# Designing a minibinder against an anti-sigma factor antagonist

Target, an anti-sigma factor antagonist from Actinomycetes (possibly a single domain): MTQPVLTVDQQIHRDGPVVLRVVGELDHHTAPRLTEALDGVPSSATRGLVIDLSGLTYCDSTGITVLVTTYHRAGAVGCPLVLSGLGDDLTRVFHTIGLDQVFTLRPTTDAAVAALRA

Starting minibinder, 85 residues: PSALARVVEAALRDPRKRRVIERALSTPRHRREFARMIREAPGDDVEDLIQHISSFVDRLVREDPDARRFEEMKLAILAQLLREQ

This is the structural model for those sequences.
């Protein structure tokens, strides 16, 4: 039985923000699945969006580009965005190329939700 | 200069981004393809620029395995684009 390469699960955190939990490999084959999940998030009423990346086992620049597009779209509608659970290697890439100056990064989803309240 | 050219010039002032860009442009062919990307860039709509940069780099990397460093450069330019816009 073939396992999904990427799964995205949407839940509303008890404190209000929408949480998208991403599990698997994010690349040019699977990026459309994340884009579709993001299109399903209401843009008008969110108390913020957390993308939980703690389940990522692989991510290339196409996957990161979807996150960049999400940041731009969220900014256009005033929806705060936090990324949680980035692995060490990807965090190092973000620091090297300057994406840490664009995204708010937190180690856990609970910390990300707390950042949205601040 | 085009919006993309201005973003690249700003990225080149950052030593970390400059090193990334310079490594990606290691051959004459890569330098020509990069210049073509800048020349063919759409206006200054950020969404269109993100798509343009991403699509161009993806095609180049698929056609030329030695162009893989363009993926890292793509992200450095995108980071600069968002910072300047």
């Amino acid at each position: 039985m073939t396992q999904p390469v990427l799964t995205v699960d949407q839940q509303i955190h008890r404190d209000g923000p929408v949480v998208l939990r991403v599990v698997g490999e994010l690349d040019h084959h699977t990026a459309p699945r994340l884009t579709e999940a993001l299109d399903g998030v209401p843009s008008s009423a969110t108390r913020g969006l957390v993308i939980d990346l703690s389940g990522l086992t692989y991510c290339d620049s196409t996957g990161i580009t979807v996150l960049v597009t999400t940041y731009h779209r969220a900014g256009a509608v005033g929806c705060p965005l936090v990324l949680s659970g980035l692995g060490d290697d990807l965090t190092r890439v973000f620091h090297t190329i300057g994406l840490d100056q664009v995204f708010t990064l937190r180690p856990t989803t609970d910390a990300a939700v707390a950042a949205l309240r601040a | 200069p085009s919006a993309l050219a201005r973003v690249v010039e700003a990225a080149l002032r950052d030593p970390r981004k400059r090193r990334v860009i310079e490594r990606a442009l290691s051959t004459p062919r890569h330098r020509r393809e990069f210049a073509r990307m800048i020349r063919e860039a759409p206006g200054d709509d950020v969404e269109d620029l993100i798509q343009h940069i991403s699509s161009f780099v993806d095609r180049l990397v698929r056609e030329d395995p030695d162009a893989r460093r363009f993926e890292e450069m793509k992200l450095a330019i995108l980071a600069q684009l968002l910072r300047e816009q």

The site is mostly helical. The target's Ile64, Val68, Ile97, Leu99 and Val102 offer hydrophobic surface, alongside its polar Ser61, Thr65 and His72. Binder helix 5 rests Leu75, Leu78, Ala79 and Leu82 on this site, while its Glu71 and Lys74 hydrogen-bond to target Ser61. Binder Val46 and Glu47 in helix 4 meet target His72, and binder Arg16 in helix 2 hydrogen-bonds to the backbone of target His95.

All structures and outcomes here are computed predictions, untested by experiment. Each trial makes substitutions in the working design, the best binder so far, and is compared with it.

## Trial 1

Q: Does the Glu47→Tyr, Ile50→Ala, Lys74→Thr variant hold the target more tightly?

A: Seemingly not; its predicted grip loosens greatly, and no reliable pose emerges. In the starting binder, Glu47 rests on target His72, Ile50 grazes target Thr65, Val68 and Thr69, and Lys74 hydrogen-bonds to target Ser61. Shortening the last two side chains may remove support, but no substitution is isolated.

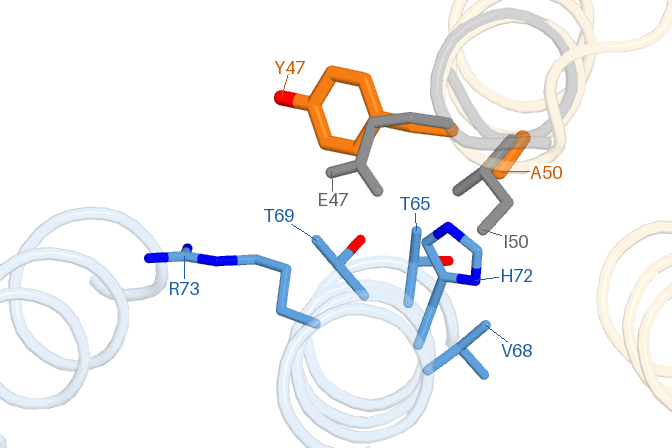
Glu47→Tyr and Ile50→Ala are overlaid on the earlier pose near target Thr65, Val68 and His72, with old side chains gray, new ones orange and target residues blue. Here and below, any dashes link polar atoms that lie close in one sampled model; the text goes by what most predictions agree on, which may be fewer bonds.

## Trial 2

Q: What is the expected binding outcome of Leu25→Ala?

A: Probably improved binding. Binder position 25 lies in a loop, and neither side chain keeps steady contact with the target. Elsewhere, binder Arg83 gains packing against target Gln101. The effect seems indirect, and the contacts do not show how it arises. Leu25→Ala joins the working design.

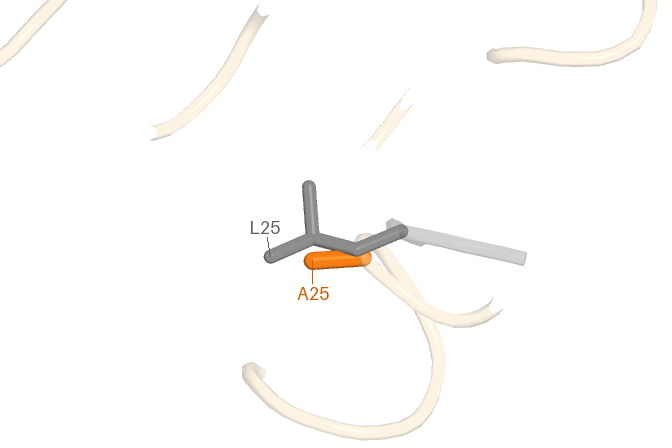
Leu25→Ala is shown, with no target residue close enough to draw.

## Trial 3

Q: Is the Val46→Ile, Lys74→Phe, Leu75→Thr version a better binder than the working design?

A: No, it is predicted to be far poorer, with no dependable pose. Phenylalanine cannot reproduce binder Lys74's hydrogen bond to target Ser61. Threonine is smaller and more polar than binder Leu75, which nestles against target Ser61, Ile64 and Ile97. Either could matter, as could the larger Ile46 beside target His72.

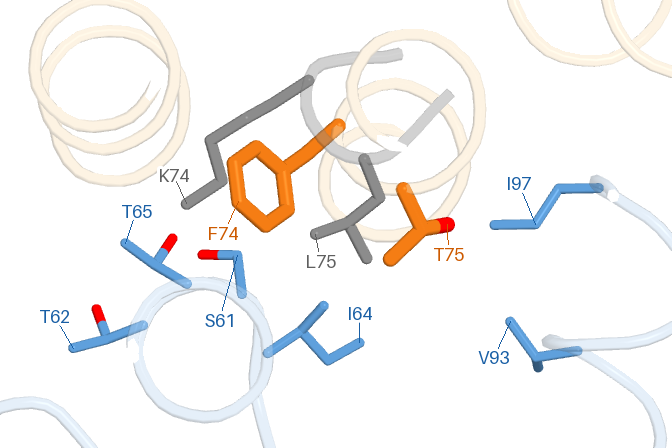
Leu75→Thr and Lys74→Phe appear with target Ser61, Ile64, Thr65 and Ile97.

## Trial 4

Q: Do Lys74→Arg, Ala76→Met and Ala79→Trp tighten the binder's hold?

A: Seemingly not; the modelled hold is much weaker and the placement uncertain. Binder Ala76 and Ala79 sit against target Ile97 and Leu99 respectively, so bulky replacements may push helix 5 away. Arginine could also disturb the hydrogen bond to target Ser61.

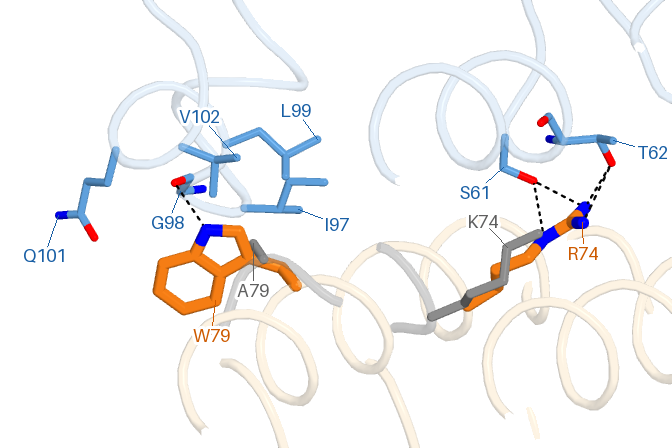
Ala79→Trp and Lys74→Arg appear with target Ser61, Ile97, Leu99 and Val102.

## Trial 5

Q: How is Leu78→Tyr expected to affect binding?

A: Binding is probably greatly diminished. Binder Leu78, in helix 5, lies against target Thr65 and Val68. Tyrosine brings a larger, rigid ring and a hydroxyl, but without a trustworthy pose there are no new contacts to explain why it fares badly in this sequence.

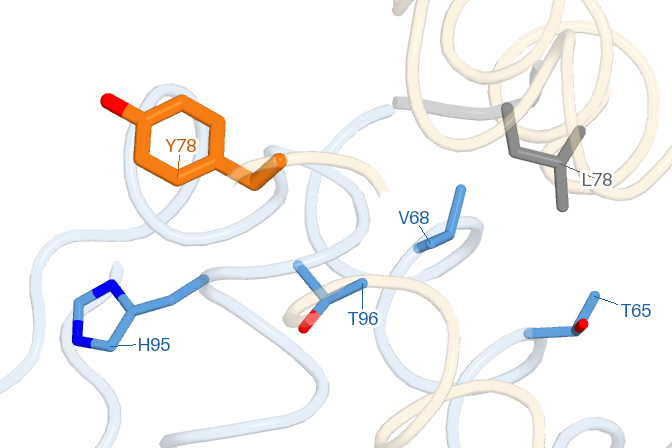
Leu78→Tyr is overlaid on the earlier pose near target Thr65 and Val68.

## Trial 6

Q: Do Val46→Leu, Lys74→Asn and Leu82→Val make a better binder?

A: No, a much poorer one is predicted, with no settled position on the target. Binder Leu82 reaches target Val68, Tyr71 and Val102, a span that valine may be too short to cover. Asparagine may likewise fall short of target Ser61, and Leu46 reshapes the side chain facing target His72. Their effects cannot be separated.

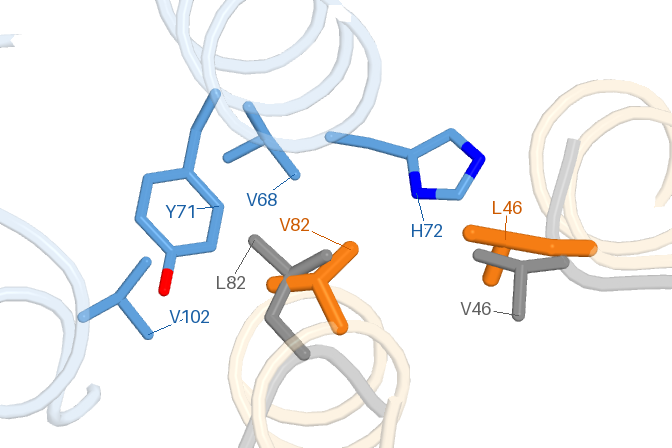
Leu82→Val and Val46→Leu appear with target Val68, Tyr71, His72 and Val102.

## Trial 7

Q: Does the Asp14→Gly, Arg16→Ala, Ala79→Arg variant grip more tightly?

A: Seemingly not; its computed grip falls sharply, leaving the pose unresolved. In the working design, Arg16 hydrogen-bonds to the backbone of target His95 and forms a salt bridge with target Asp100. An alanine side chain can do neither. Arg79 may also crowd target Leu99, while glycine may loosen the binder loop where Asp14 brushes target Gln101.

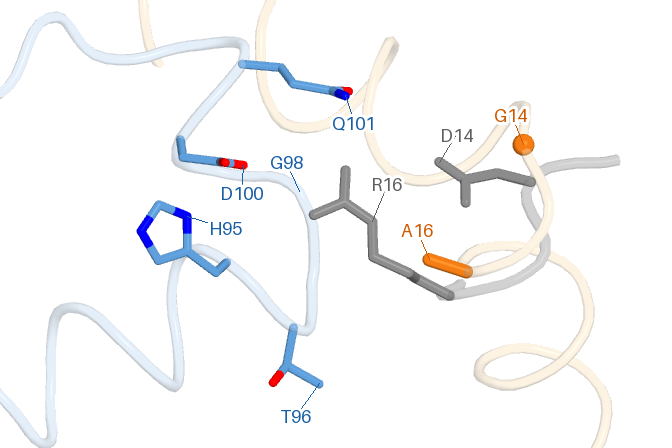
Arg16→Ala and Asp14→Gly are overlaid on the earlier pose near target His95, Asp100 and Gln101.

## Trial 8

Q: What outcome is expected from Glu47→Ala, Glu71→Asn and Leu75→Met?

A: Probably much weaker binding. Binder Ala47 loses glutamate's packing and salt bridge with target Arg73 and only skims target His72. Binder Asn71 keeps the hydrogen bond to target Ser61, and Met75 keeps leucine's partners. Position 47 is thus a plausible cause, though the other two could fit less well despite retaining their contacts.

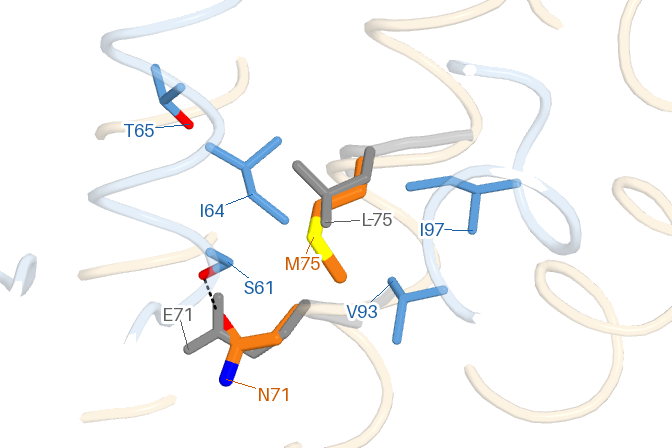
Leu75→Met and Glu71→Asn appear with target Ser61, Ile64 and Ile97.

## Trial 9

Q: Does the Asp58→Gln, Glu71→Arg, Ala76→Thr version bind better than the working design?

A: No, it is predicted to bind far worse and cannot be placed reliably. Binder Asp58 has no lasting target contact. Arg71 reverses the binder's charge beside target Ser61, and Thr76 adds a polar branch beside target Ile97. Any of these changes could contribute.

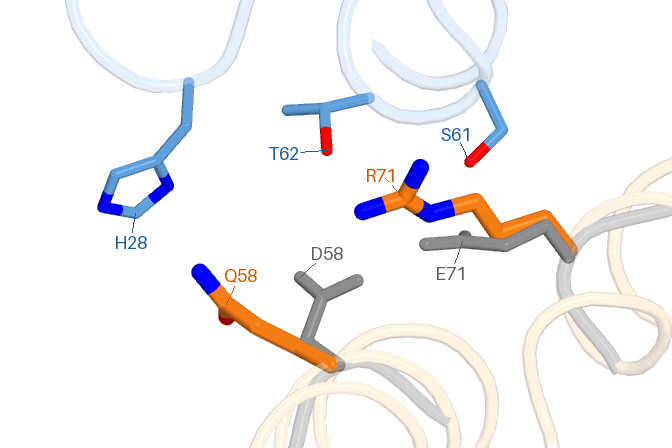
Asp58→Gln and Glu71→Arg are overlaid on the earlier pose near target His28, Ser61 and Thr62.

## Trial 10

Q: Does Glu71→His give a tighter hold?

A: Seemingly not; the predicted hold is far looser, with no convincing pose. Binder Glu71 touches and hydrogen-bonds to target Ser61. Histidine removes the negative charge but can also form hydrogen bonds, so the old contacts alone do not explain the loss.

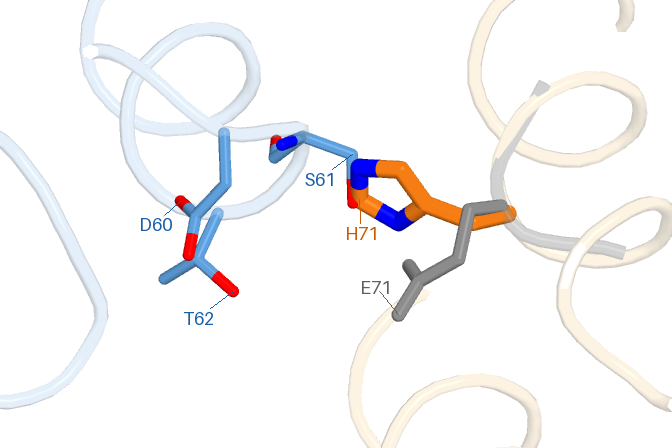
Glu71→His is overlaid on the earlier pose near target Asp60, Ser61 and Thr62.

## Trial 11

Q: What is the expected binding outcome of Glu71→His, Glu72→Leu and Ala79→Ser?

A: Probably improved binding. Binder His71 preserves the hydrogen bond to target Ser61. Where binder Glu72 only grazed target Thr96 and Ile97, leucine settles against that isoleucine, pairing two hydrophobic side chains. Binder Ser79 stays against target Leu99 and adds hydrogen bonds to the backbone of target Ile97 and Gly98, with little extra bulk.

Since Glu71→His alone fares badly, the gain likely depends on Leu72, Ser79 or both. All three substitutions join Leu25→Ala in the working design, where Arg83 now also meets target Val102.

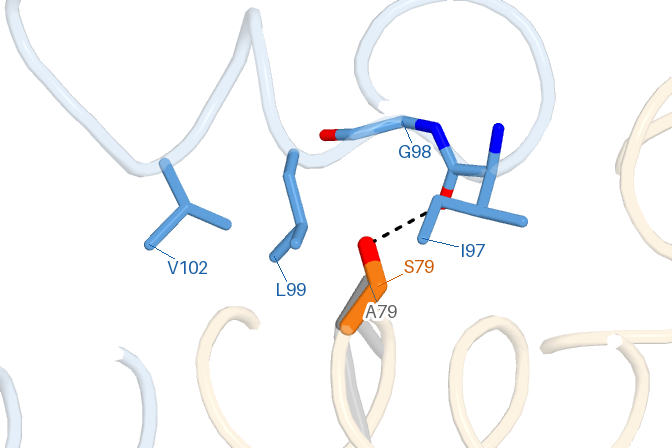
Ala79→Ser appears with target Ile97, Gly98, Leu99 and Val102.

## Trial 12

Q: Is the Lys17→Leu, His52→Tyr, Leu78→Tyr version a better binder than the working design?

A: No, they are predicted to be on par. Binder Leu17 packs against target Ile97, which lysine hardly reached. Binder Tyr78 keeps contact with target Thr65 and Val68, and position 52 still has no steady partner. However, binder Lys74 loses a hydrogen bond to target Thr65, and binder Arg83 loses packing with target Gln101 and Val102. Gains and losses may cancel, and the working design stays unchanged.

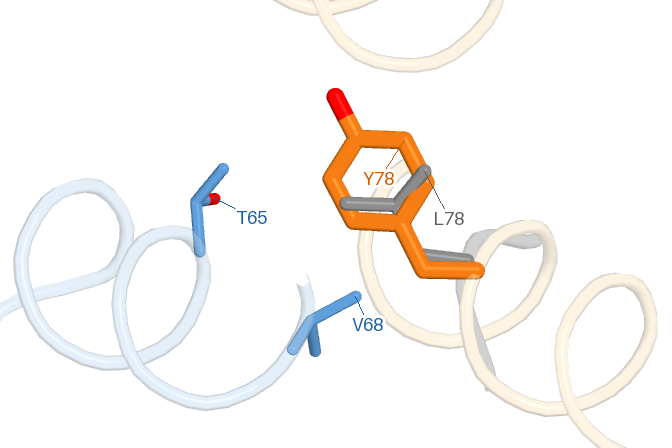
Leu78→Tyr appears with target Thr65 and Val68.

## Trial 13

Q: Does the Lys17→Leu, Met73→Ala, Leu78→Tyr variant hold on more tightly?

A: Seemingly not; its modelled grip loosens. Binder Leu17 and Tyr78 make the same contacts as in trial 12, and binder Arg83 loses its packing against target Val102. This variant carries Met73→Ala in place of His52→Tyr. Neither position steadily touches the target, so the difference is probably indirect.

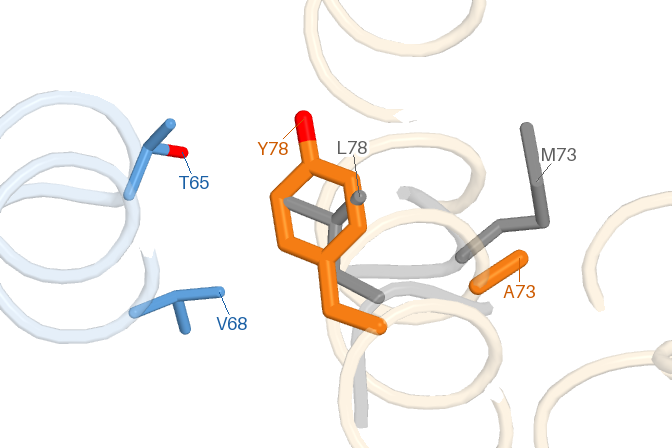
Leu78→Tyr and Met73→Ala appear with target Thr65 and Val68.

## Trial 14

Q: What is expected of Glu9→Arg, Arg68→Glu and Leu78→Tyr?

A: Probably a large loss of binding, and no clear pose is found. Binder positions 9 and 68, in helices 1 and 5, lack steady target contacts, but reversing their charges might unsettle the binder itself. Tyr78 replaces the leucine facing target Thr65 and Val68, and its mixed earlier results leave its share unclear.

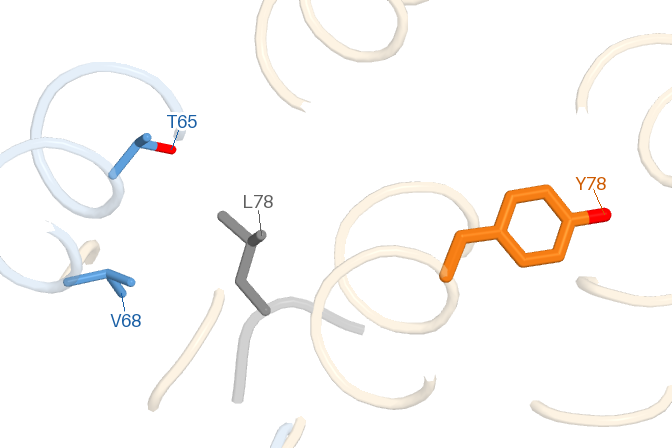
Leu78→Tyr is overlaid on the earlier pose beside target Thr65 and Val68.

## Trial 15

Q: Does Arg83→Asn make a better binder?

A: No, a far poorer one is predicted. Binder Arg83, in helix 5, hydrogen-bonds to target Gln101 and lies along target Gln101 and Val102. Asparagine holds no steady contact, the pose shifts, and binder Leu72 comes off target Ile97. Arginine's long reach seems to help anchor the helix.

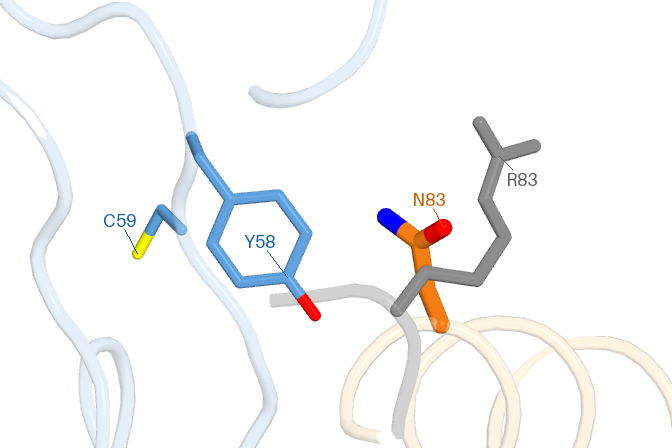
Arg83→Asn appears near target Tyr58 and Cys59, with the old binder overlaid on the new pose.

## Trial 16

Q: Does Met73→Ala alone strengthen the grip?

A: Seemingly not; the computed grip is much weaker and the pose uncertain. Binder Met73 makes no steady target contact, so the contacts offer no explanation. It may support helix 5 within the binder, although the milder loss in trial 13 suggests that the cost depends on the surrounding sequence.

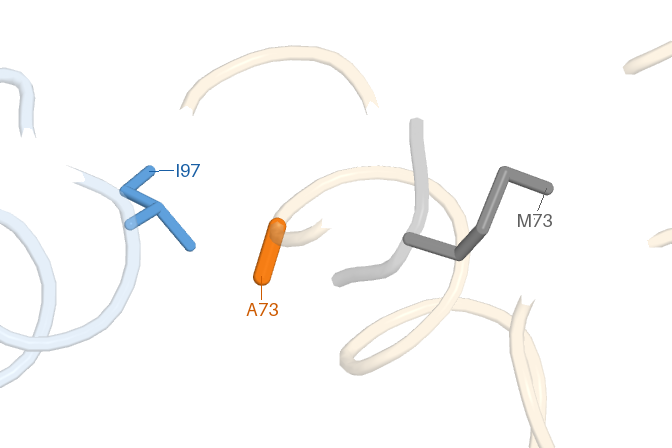
Met73→Ala is overlaid on the earlier pose near target Ile97.

## Trial 17

Q: What binding outcome is expected from Pro28→Glu?

A: Probably severely diminished binding, with no reliable placement. Binder Pro28, in helix 3, has no regular partner on the target. Proline restricts the backbone, so replacing it might alter the fold, but the contacts cannot confirm this.

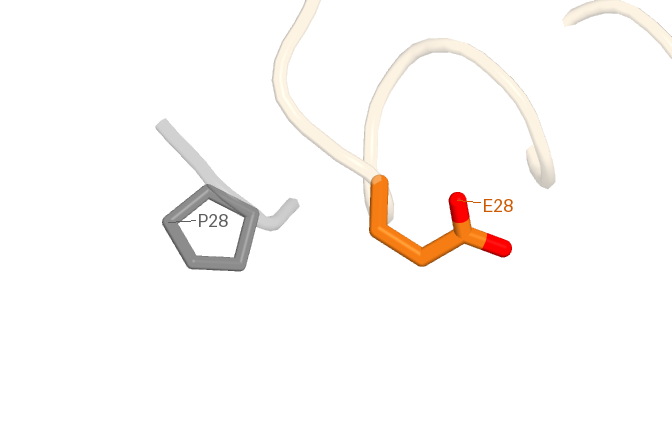
Pro28→Glu is overlaid on the earlier pose, with no target residue near enough to draw.

## Trial 18

Q: Is the Ser26→Arg version a better binder than the working design?

A: No, it is predicted to be much poorer. Neither side chain at this binder loop position steadily engages the target. Yet binder Arg16 loses its salt bridge with target Asp100, and binder Glu47 loses packing against target Arg73. A large, charged residue in the loop may change how the helices sit.

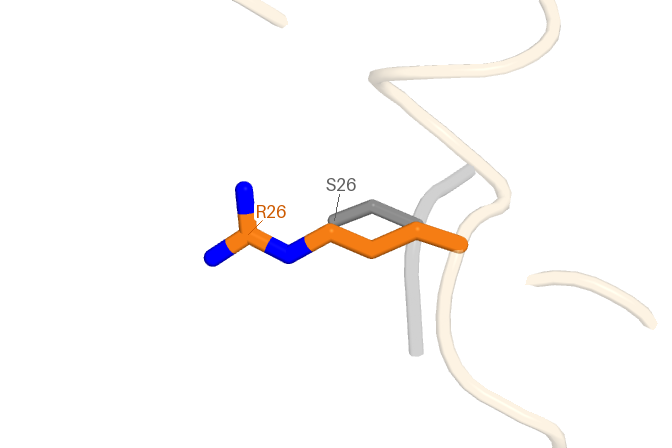
Ser26→Arg is shown, with no target residue within drawing range.

## Trial 19

Q: Does the Lys17→Leu, Lys74→Asn, Ala76→Val variant hold the target more tightly?

A: Seemingly not; its predicted grip weakens greatly, and no dependable pose remains. Binder Lys74 hydrogen-bonds to target Ser61 and Thr65, which asparagine may not reach, and Val76 may crowd target Ile97. Binder Leu17 is tolerated in trial 12, making the other two likelier causes.

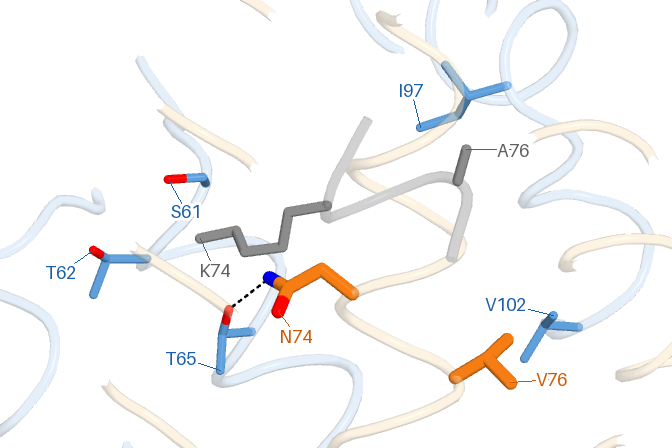
Lys74→Asn and Ala76→Val appear with target Ser61, Thr65 and Ile97.

## The resulting design

The best design comes from trial 11 and carries Leu25→Ala, Glu71→His, Glu72→Leu and Ala79→Ser. It is predicted to bind far better than the starting design, with a confidently modelled interface.

Final sequence: PSALARVVEAALRDPRKRRVIERAASTPRHRREFARMIREAPGDDVEDLIQHISSFVDRLVREDPDARRFHLMKLAILSQLLREQ

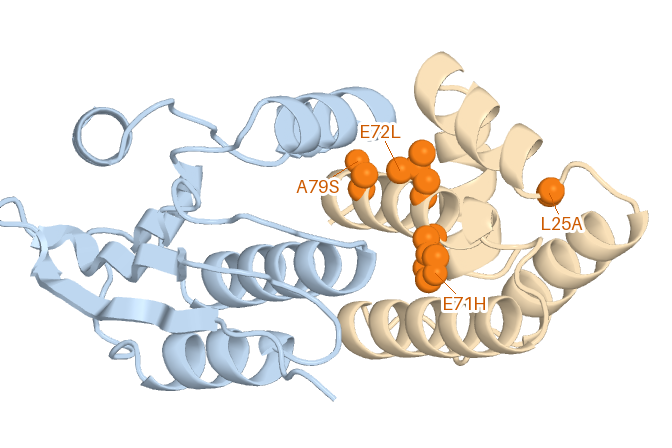
The whole final complex shows the target in pale blue and the binder in pale orange, with side chains that differ from the start as orange spheres.

## What this target wants from a binder

The predictions favor an interface carried by binder helix 5, with leucines at 72, 75, 78 and 82 covering target Ile64, Val68, Ile97 and Val102. Small side chains suit binder positions 76 and 79: alanine against target Ile97, and serine bonding to the target backbone.

Around this core, they favor polar anchors. Binder His71 and Lys74 engage target Ser61, though histidine succeeds only alongside Leu72 and Ser79. Binder Arg83 reaches target Gln101, and salt bridges join binder Arg16 to target Asp100 and binder Glu47 to target Arg73.

They disfavor variants that shorten Arg16, Glu47, Lys74 or Arg83, or put bulk at 76 or 79, although among these only Arg83 is tested alone. Tyrosine at binder position 78 is never part of an improvement. Away from the interface, the predictions favor Ala25 and keeping Ser26, Pro28 and Met73, so a binder residue without target contacts is not necessarily free to change.